# Nanobody variants against a NadR/Ttd14 AAA domain protein

The target was a NadR/Ttd14 AAA domain-containing protein from Alphaproteobacteria, possibly a single domain of a longer protein. The site was formed by several helices and neighbouring loops, and the binder was a nanobody (VHH).

Target sequence: MIMHADNLFIITGGPGAGKTTLLEAASAAGIRVGQEAARAIIQSQTAIDGPAVHWRDKALFAELMLDRDIQTFQALSASSEAALNDRGIPDLVAYARMFPLAYDAHFRRAAELYRYNPIVFFAPPWREIFVTDAERIEGWEHAVSVYAPMRDVYAELGYRIVELPKVPVAERLAFVRDVIANA

Starting nanobody: DVQLVESGGGLVQPGGSLRLSCAASGFTFSIYIMSWFRQAPGKEREFIGAIEVGSGKTYYAVSEKGRFTISRDNSKNTLYLQMNSLRPEDTAVYYCAAVGRLGGTIDIFSLEYWGQGTLVTVSS

Backbone model:
């Protein structure tokens, strides 16, 4: 049975595009925010010398992220109050495309079963806020390169992509609130 | 252009030791998590260990703990793997990998680089 959480809006995008700053501002303004799984898993796994991190065991890392994302979906969909989700299950479908795993069919099945609001916010590559150092030249090209494949995954899954404007965070938050209010 | 070049592989007798190096160029080595992997013929690539940025904290696969030591020299942009008490089962191609931080954190779409590998053969 397909599960619909029309109150859950995904915010996603490549690295260094201001997503974290926006979500911090949203949380400070009292909007519920579902946390992305990767940072929490990395912290808990490194504390126990566990293998389930990107640079050790991508398959196990992906399994833990999927389970956490499903739990977050279920917890936040339990009420009708709007929430912003920091990435979502479709991001794991994109992950599996970039870093092929021995078994990945269940990521797509989960993305089809657990349905967020059809509107997904994408933070586009934004050169002016991308941190500048030697790493940033290679990091910028990478951030640009992951954007379109991520959008393709969301489009294939039937989501409507809304690109965030390249404006200061307060205006970005106002844009997001307007879109949610008119949904 | 990003390069990771492993060296130091070769033929070694069981019980012997070998030190592998991974020379890095084209990126800011000191802010990448560095890892060693290996792939034996007909097997999937397996994690050996990693060394974090800053603290230099190391992590090892359980089977490798006590025999292998990972270190890095940020002034030389070089990652090392000291392998002791080598066994025939350690025969594999050894790879180094780098995972970059973008925006000060590791993202699920983190940038990574891989070397071409160096062959280690443990045989009497």
């Amino acid at each position: 049975m397909i599960m619909h959480a029309d109150n859950l809006f995904i915010i996603t995008g490549g690295p260094g595009a201001g997503k974290t700053t926006l979500l911090e501002a949203a949380s400070a303004a009292g909007i519920r925010v579902g946390q992305e799984a990767a940072r929490a898993i990395i912290q808990s796994q490194t504390a126990i010398d566990g293998p389930a991190v990107h640079w050790r065991d991508k398959a196990l890392f992906a399994e833990l992220m999927l389970d956490r994302d499903i739990q977050t979906f279920q917890a936040l969909s339990a009420s009708s109050e709007a929430a912003l989700n920091d990435r979502g299950i479709p991001d794991l479908v994109a992950y599996a495309r970039m870093f092929p795993l021995a078994y990945d069919a269940h990521f797509r099945r989960a993305a089809e079963l657990y349905r967020y609001n059809p509107i997904v916010f994408f933070a586009p590559p934004w050169r002016e806020i991308f941190v500048t150092d030697a790493e940033r030249i290679e990091g910028w090209e990478h951030a640009v390169s992951v954007y379109a494949p991520m959008r393709d995954v969301y489009a294939e899954l039937g989501y409507r992509i809304v690109e965030l404007p390249k404006v200061p965070v307060a205006e970005r938050l106002a844009f997001v609130r307007d879109v949610i209010a008119n949904a | 252009d990003v390069q990771l070049v492993e060296s130091g592989g070769g033929l070694v007798q069981p019980g012997g030791s070998l030190r592998l190096s991974c020379a890095a160029s084209g990126f800011t080595f000191s802010i990448y998590i560095m890892s060693w992997f290996r792939q034996a013929p007909g097997k999937e690539r397996e994690f050996i260990g990693a060394i974090e940025v800053g603290s230099g904290k190391t992590y090892y696969a359980v089977s490798e703990k006590g025999r292998f030591t990972i270190s890095r020299d940020n002034s030389k942009n070089t990652l090392y793997l000291q392998m002791n008490s080598l066994r025939p089962e350690d025969t594999a191609v050894y790879y180094c990998a780098a995972v970059g931080r973008l925006g000060g954190t590791i993202d699920i779409f983190s940038l990574e680089y891989w070397g071409q590998g160096t062959l280690v053969t443990v045989s009497s």

Residues are numbered sequentially along each chain, not by an antibody scheme. All structures and binding outcomes described here came from computation, and none was measured.

In the starting model, the nanobody's CDR3 placed Ile108 and Phe109 in a pocket around target Arg87, Asp91 and Tyr95. CDR1 and CDR3 both met target Trp55 and the helix bearing Glu135 and Glu138, while CDR2 reached target Asp49. Each variant was made from, and compared with, the best design so far, called the reference.

## CDR1 and the CDR3 pocket

Thr28→Lys replaced a CDR1 residue that only grazed target Ala134. Predicted binding was essentially unchanged, and the starting design remained the reference. The lysine found no lasting partner, which suggests that its charge added little at this edge of the interface.

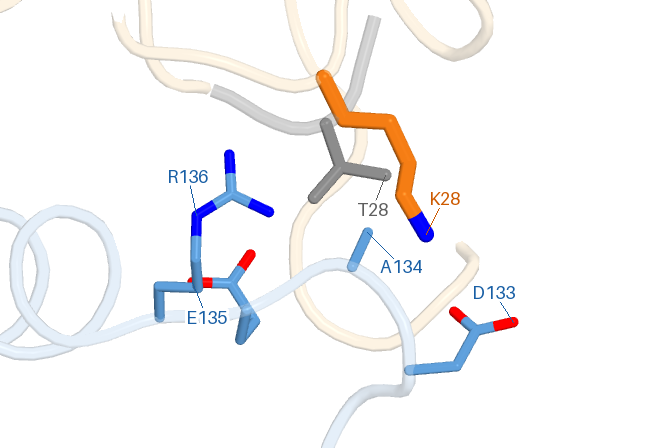
Thr28→Lys near target Asp133, Ala134, Glu135 and Arg136, with the old side chain in gray, the new one in orange and target residues in blue. In every panel, a dashed line is a polar contact in that particular model; the description keeps to bonds found in a majority of the models.

Ser35→Tyr + Leu102→Ile + Ile108→Glu + Phe109→Tyr altered both CDR1 and CDR3. Ser35 had brushed target Trp55, and Leu102 had rested on target Pro15. Ile108 had packed against target Ala38, Met65, Arg87, Asp91 and Tyr95. Phe109 had shared the last three, also reaching target Ala94, Met98 and Met150 and making a backbone hydrogen bond to His142. The variant was predicted to bind far worse and was dropped. It had no reliable bound pose from which to read contacts. Burying a glutamate beside target Met65 and Asp91 was a plausible cost, but no single replacement could be blamed.

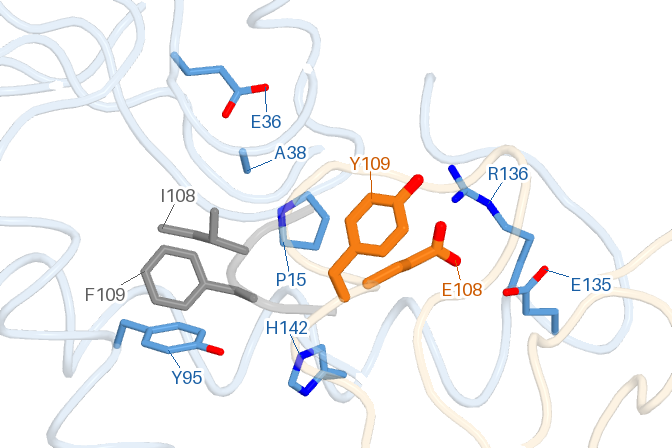
Phe109→Tyr and Ile108→Glu laid onto the reference pose, with target residues including Ala38, Tyr95 and His142.

In Ile31→Pro + Tyr32→Met + Ser35→Asp + Ser110→Thr, only Ile31 had made a firm contact, with target Glu135. Tyr32 had lightly touched the same glutamate, Ser35 target Trp55, and CDR3's Ser110 target His54, Phe99 and His142. The modelled interface deteriorated, and the reference stood. Pro31 held no steady contact, Met32 only skimmed target Ile137, and Asp35 and Thr110 stayed marginal. Binder Val99 also lost its packing on target His54. The lost packing may explain the decline, though the replacements were not tested separately.

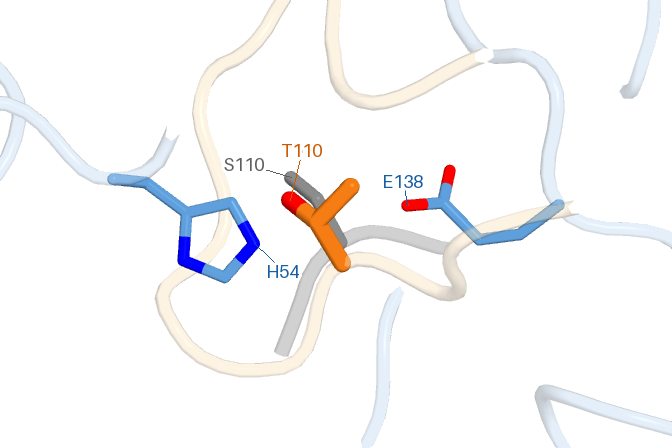
Ser110→Thr beside target His54 and Glu138.

Ala50→Val + Asp107→Ser changed a CDR2 residue in faint contact with target Trp55 and a CDR3 residue salt-bridged to target Arg87. The result was a large predicted loss, and neither replacement was kept. The complex could not be modelled with confidence. Serine cannot supply the charge that paired with the arginine, a likely cause, although crowding by the branched valine may have contributed.

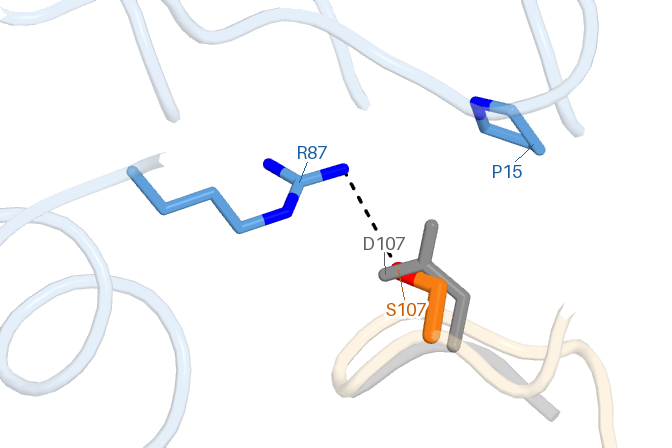
Asp107→Ser with target Pro15 and Arg87.

Phe109→Lys changed only the ring that sat among target Ala94, Tyr95, Met98 and Met150, alongside Arg87 and Asp91. This variant was a much poorer predicted binder and was discarded. No dependable pose emerged. The pocket probably needed a broad nonpolar surface, and lysine offered a thin chain with a charge that is costly to bury, even near an aspartate.

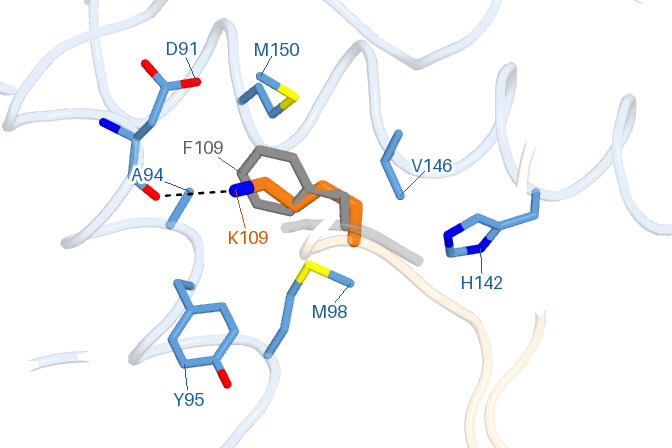
Phe109→Lys among target Asp91, Ala94, Tyr95, Met98, His142, Val146 and Met150.

## Around target Trp55

Ser35→Met lengthened the small CDR1 side chain at the fringe of target Trp55. The modelled interaction became far weaker, leaving the reference unchanged. The nanobody could not be placed reliably. A light contact need not mean spare room: this position usually lies close against the nanobody's own fold, where methionine may have crowded its neighbours or the tryptophan.

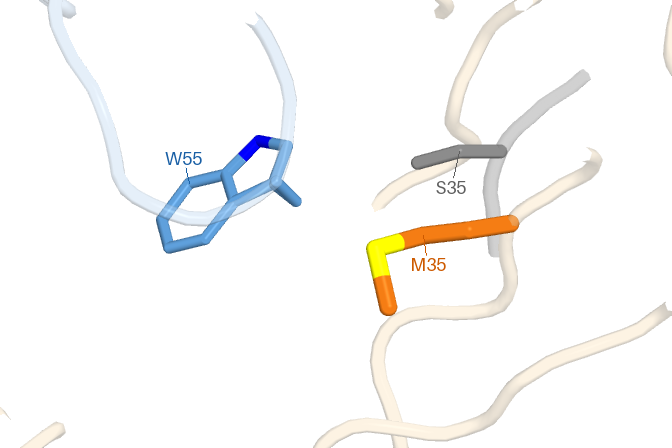
Ser35→Met next to target Trp55.

Ser35→Trp + Ile108→Trp put large rings in place of that serine and of the isoleucine lodged against target Ala38, Met65, Arg87, Asp91 and Tyr95. The pair was predicted to bind far worse and was set aside. There was no trustworthy pose. Excess bulk at either position, or at both, could account for the loss.

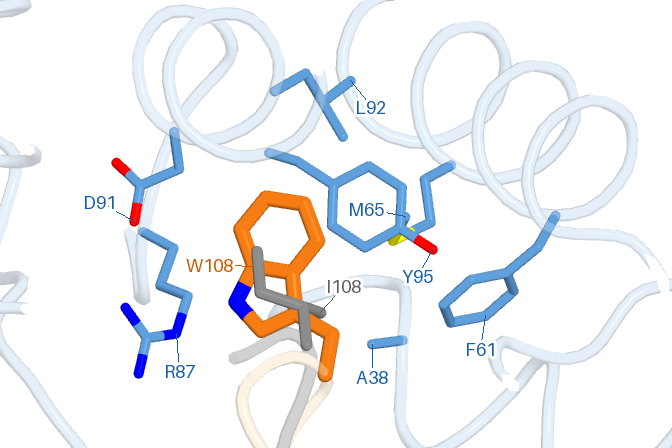
Ile108→Trp among target Ala38, Phe61, Met65, Arg87, Asp91, Leu92 and Tyr95.

Ser35→Phe placed an aromatic ring at the same light contact with target Trp55, with no accompanying change. The modelled interface deteriorated sharply, and serine stayed. Again the binding pose was uncertain. Together with the methionine result, this pointed to a size limit, consistent with the milder loss in the variant that carried the smaller aspartate.

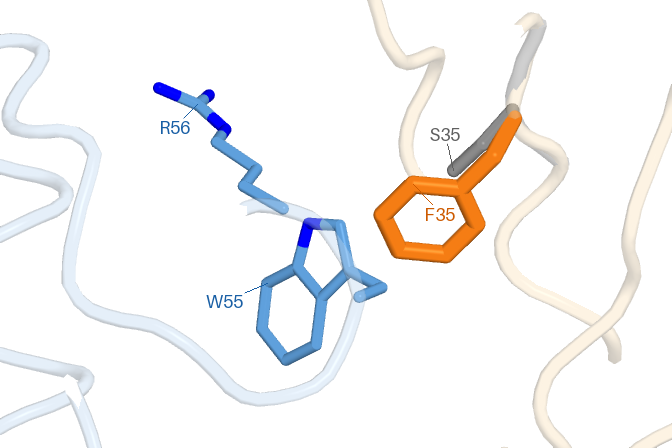
Ser35→Phe laid onto the reference pose, with target Trp55 and Arg56.

Ile33→Ala shortened a CDR1 side chain that packed directly against target Trp55. It brought a large predicted loss and was not adopted. No convincing complex was obtained. In this background, the isoleucine's nonpolar surface probably helped to seat the tryptophan.

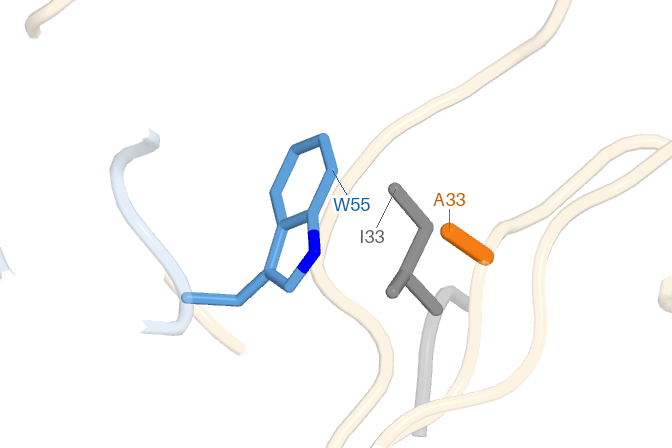
Ile33→Ala beside target Trp55.

## The Glu138 helix and the flanks of CDR3

Arg101→Lys exchanged one positive CDR3 side chain for another at a glancing contact with target Glu135. Predicted binding stayed about level, so the reference was retained. Lysine touched the glutamate just as lightly, as might be expected of a conservative change at a peripheral position.

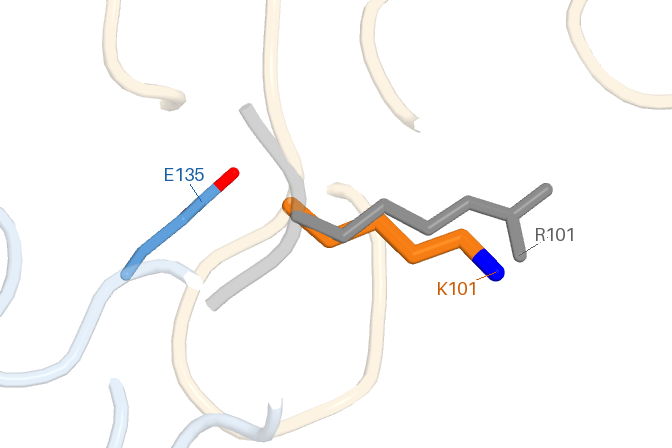
Arg101→Lys near target Glu135.

Phe29→Ser + Ser110→Pro replaced a CDR1 residue with no stable target contact and the CDR3 serine that skimmed target His54, Phe99 and His142. The variant was predicted to bind far better and became the reference. Pro110 packed against target His54, Ser29 lightly met target Asp133 and Ala134, and binder Leu102 gained packing on target His142. Binder Ile31, Tyr59 and Glu112 lost their packing on target Glu135, Asp49 and Phe99, respectively. Proline may have stiffened CDR3 next to its pocket residues, and removing the phenylalanine may have let CDR1 settle differently. The credit could not be divided between them.

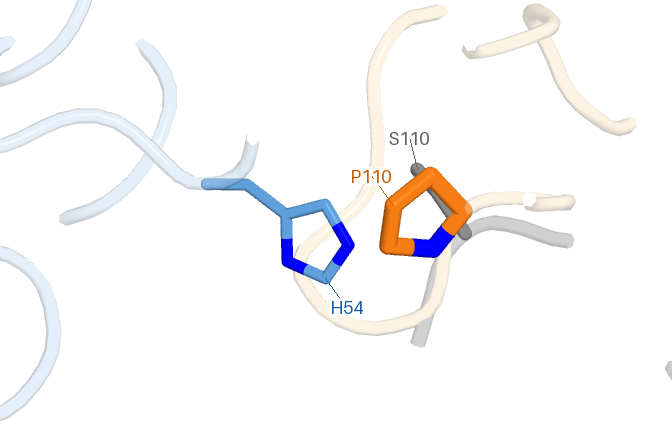
Ser110→Pro with target His54.

Tyr113→Arg changed a CDR3 residue that, in the new reference, packed against target Glu138 and hydrogen-bonded to it. The modelled interaction was about as strong as before, and tyrosine was kept. Arginine preserved the packing and formed a salt bridge with the glutamate, while binder Pro110 gained a backbone hydrogen bond to target His142. The ion pair may have done little more than repay the cost of stripping water from its charges.

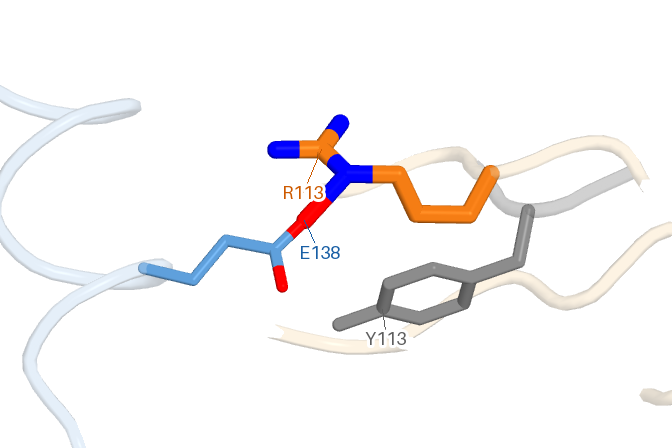
Tyr113→Arg beside target Glu138.

Thr28→His + Ile33→Ala + Arg101→Glu + Gly103→Phe spanned CDR1 and CDR3. In the reference, Thr28 had no steady partner and Ile33 lay against target Trp55. Arg101 grazed target Glu135, and Gly103 grazed target Gly16, Thr132 and Glu135. The modelled interface improved, and all four replacements were carried forward.

Phe103 now packed against target Pro15, Gly16, Phe130, Glu135 and Gly139. His28 lay on target Ala134, Ile137 and Glu138, with a backbone hydrogen bond to the last. Ala33 still met target Trp55, and Glu101 made no lasting contact. Binder Ser29 gained hydrogen bonds to target Glu138, and Ser35 bonded to the backbone of target Trp55. Binder Lys57 and Tyr59 let go of target Thr46, and Leu102 left target Pro15.

The new rings plausibly covered surface that the smaller residues had left bare, though neither was tested alone. Ile33→Ala, a large predicted loss by itself in the starting design, was tolerated here, perhaps because the other changes compensated or shifted the fit around the tryptophan.

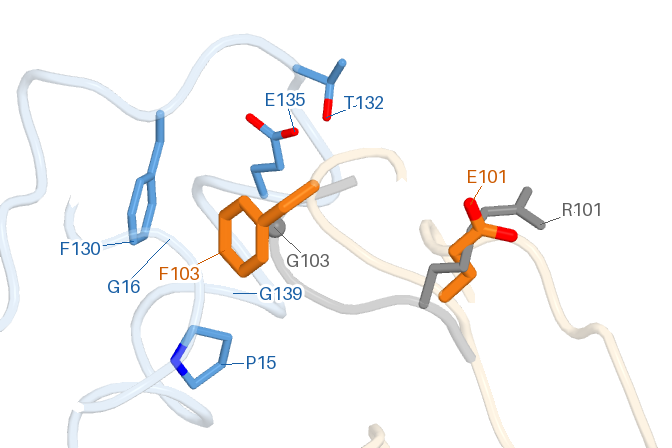
Gly103→Phe and Arg101→Glu with target Pro15, Gly16, Phe130, Thr132, Glu135 and Gly139.

Gly100→Asn added a side chain at a CDR3 position that had no consistent target contact. The variant was a better predicted binder and took over as the reference. Asn100 itself only brushed target Glu138. Binder Val2 gained packing on that glutamate as His28 lost it, Phe109 traded target Val146 for Asp91, and Ile108 lost its packing on target Tyr95. These small shifts did not clearly explain the gain.

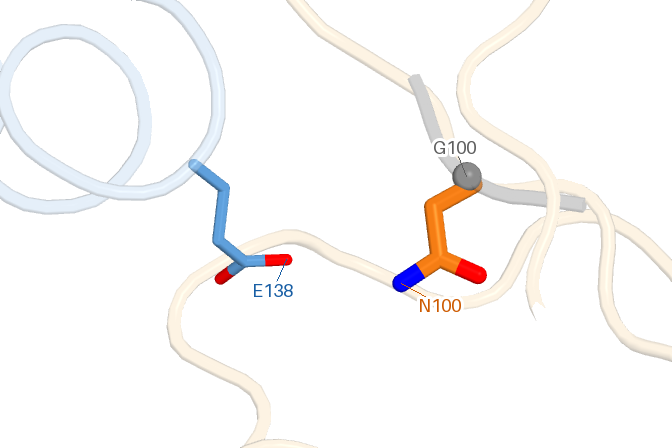
Gly100→Asn near target Glu138.

His28→Lys + Ser29→Phe + Thr105→Tyr + Tyr113→Asn replaced hydrogen-bonding residues in CDR1 and CDR3. His28, Ser29 and Tyr113 had all bonded to target Glu138, with His28 also resting on target Ala134 and Ile137, while Thr105 had bonded to target Arg39. The modelled interaction became much weaker, and the variant was rejected. Its pose was too uncertain to interpret. Disruption around the glutamate, the return of phenylalanine at position 29, or crowding by Tyr105 could each have contributed.

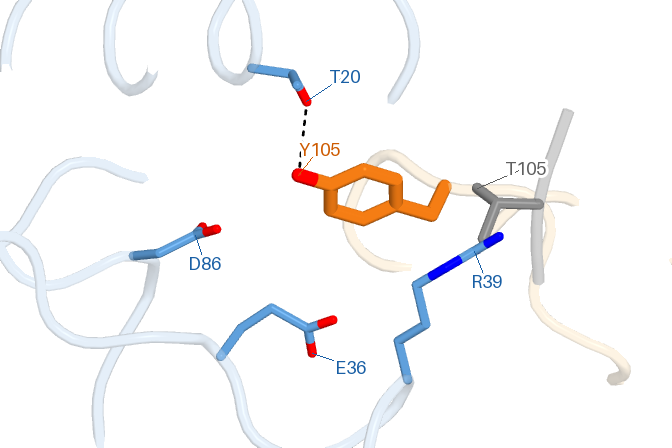
Thr105→Tyr with target Thr20, Glu36, Arg39 and Asp86.

## The interface as a whole

The best design carried Thr28→His + Phe29→Ser + Ile33→Ala + Gly100→Asn + Arg101→Glu + Gly103→Phe + Ser110→Pro. It was predicted to bind far better than the starting nanobody, and its interface was modelled with confidence.

Final nanobody: DVQLVESGGGLVQPGGSLRLSCAASGFHSSIYAMSWFRQAPGKEREFIGAIEVGSGKTYYAVSEKGRFTISRDNSKNTLYLQMNSLRPEDTAVYYCAAVNELFGTIDIFPLEYWGQGTLVTVSS

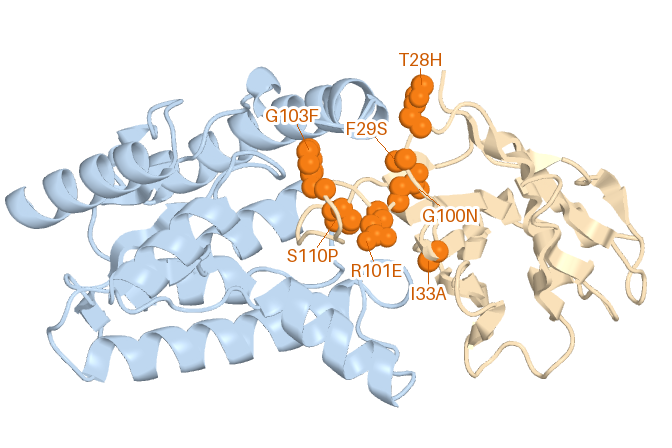
The whole final complex, with the target in pale blue, the binder in pale orange and the side chains that differ from the start as orange spheres.

The predictions favored a nonpolar CDR3 anchor, with binder Ile108 and Phe109 in the pocket lined by target Met65, Tyr95, Met98 and Met150. Polar contacts surrounded it: binder Asp107 with target Arg87, Thr105 with target Arg39, and Glu112 with target His54 and Lys58. Variants that put charge in the anchor, enlarged position 108 or removed the charge at 107 were all far poorer predicted binders, although only Phe109→Lys was tested alone.

Near target Trp55, the predictions favored a small serine at binder position 35 and disfavored bulk. Position 33 supplied nonpolar packing, with alanine sufficing only alongside other changes.

Around this core, they favored Asn100 and, as parts of combined changes, binder Pro110 against target His54, an aromatic Phe103 by target Pro15 and Phe130, and His28 with a small polar Ser29 hydrogen-bonding to target Glu138. Simply adding positive charge near that acidic helix, at binder position 28 or 113, brought no predicted gain.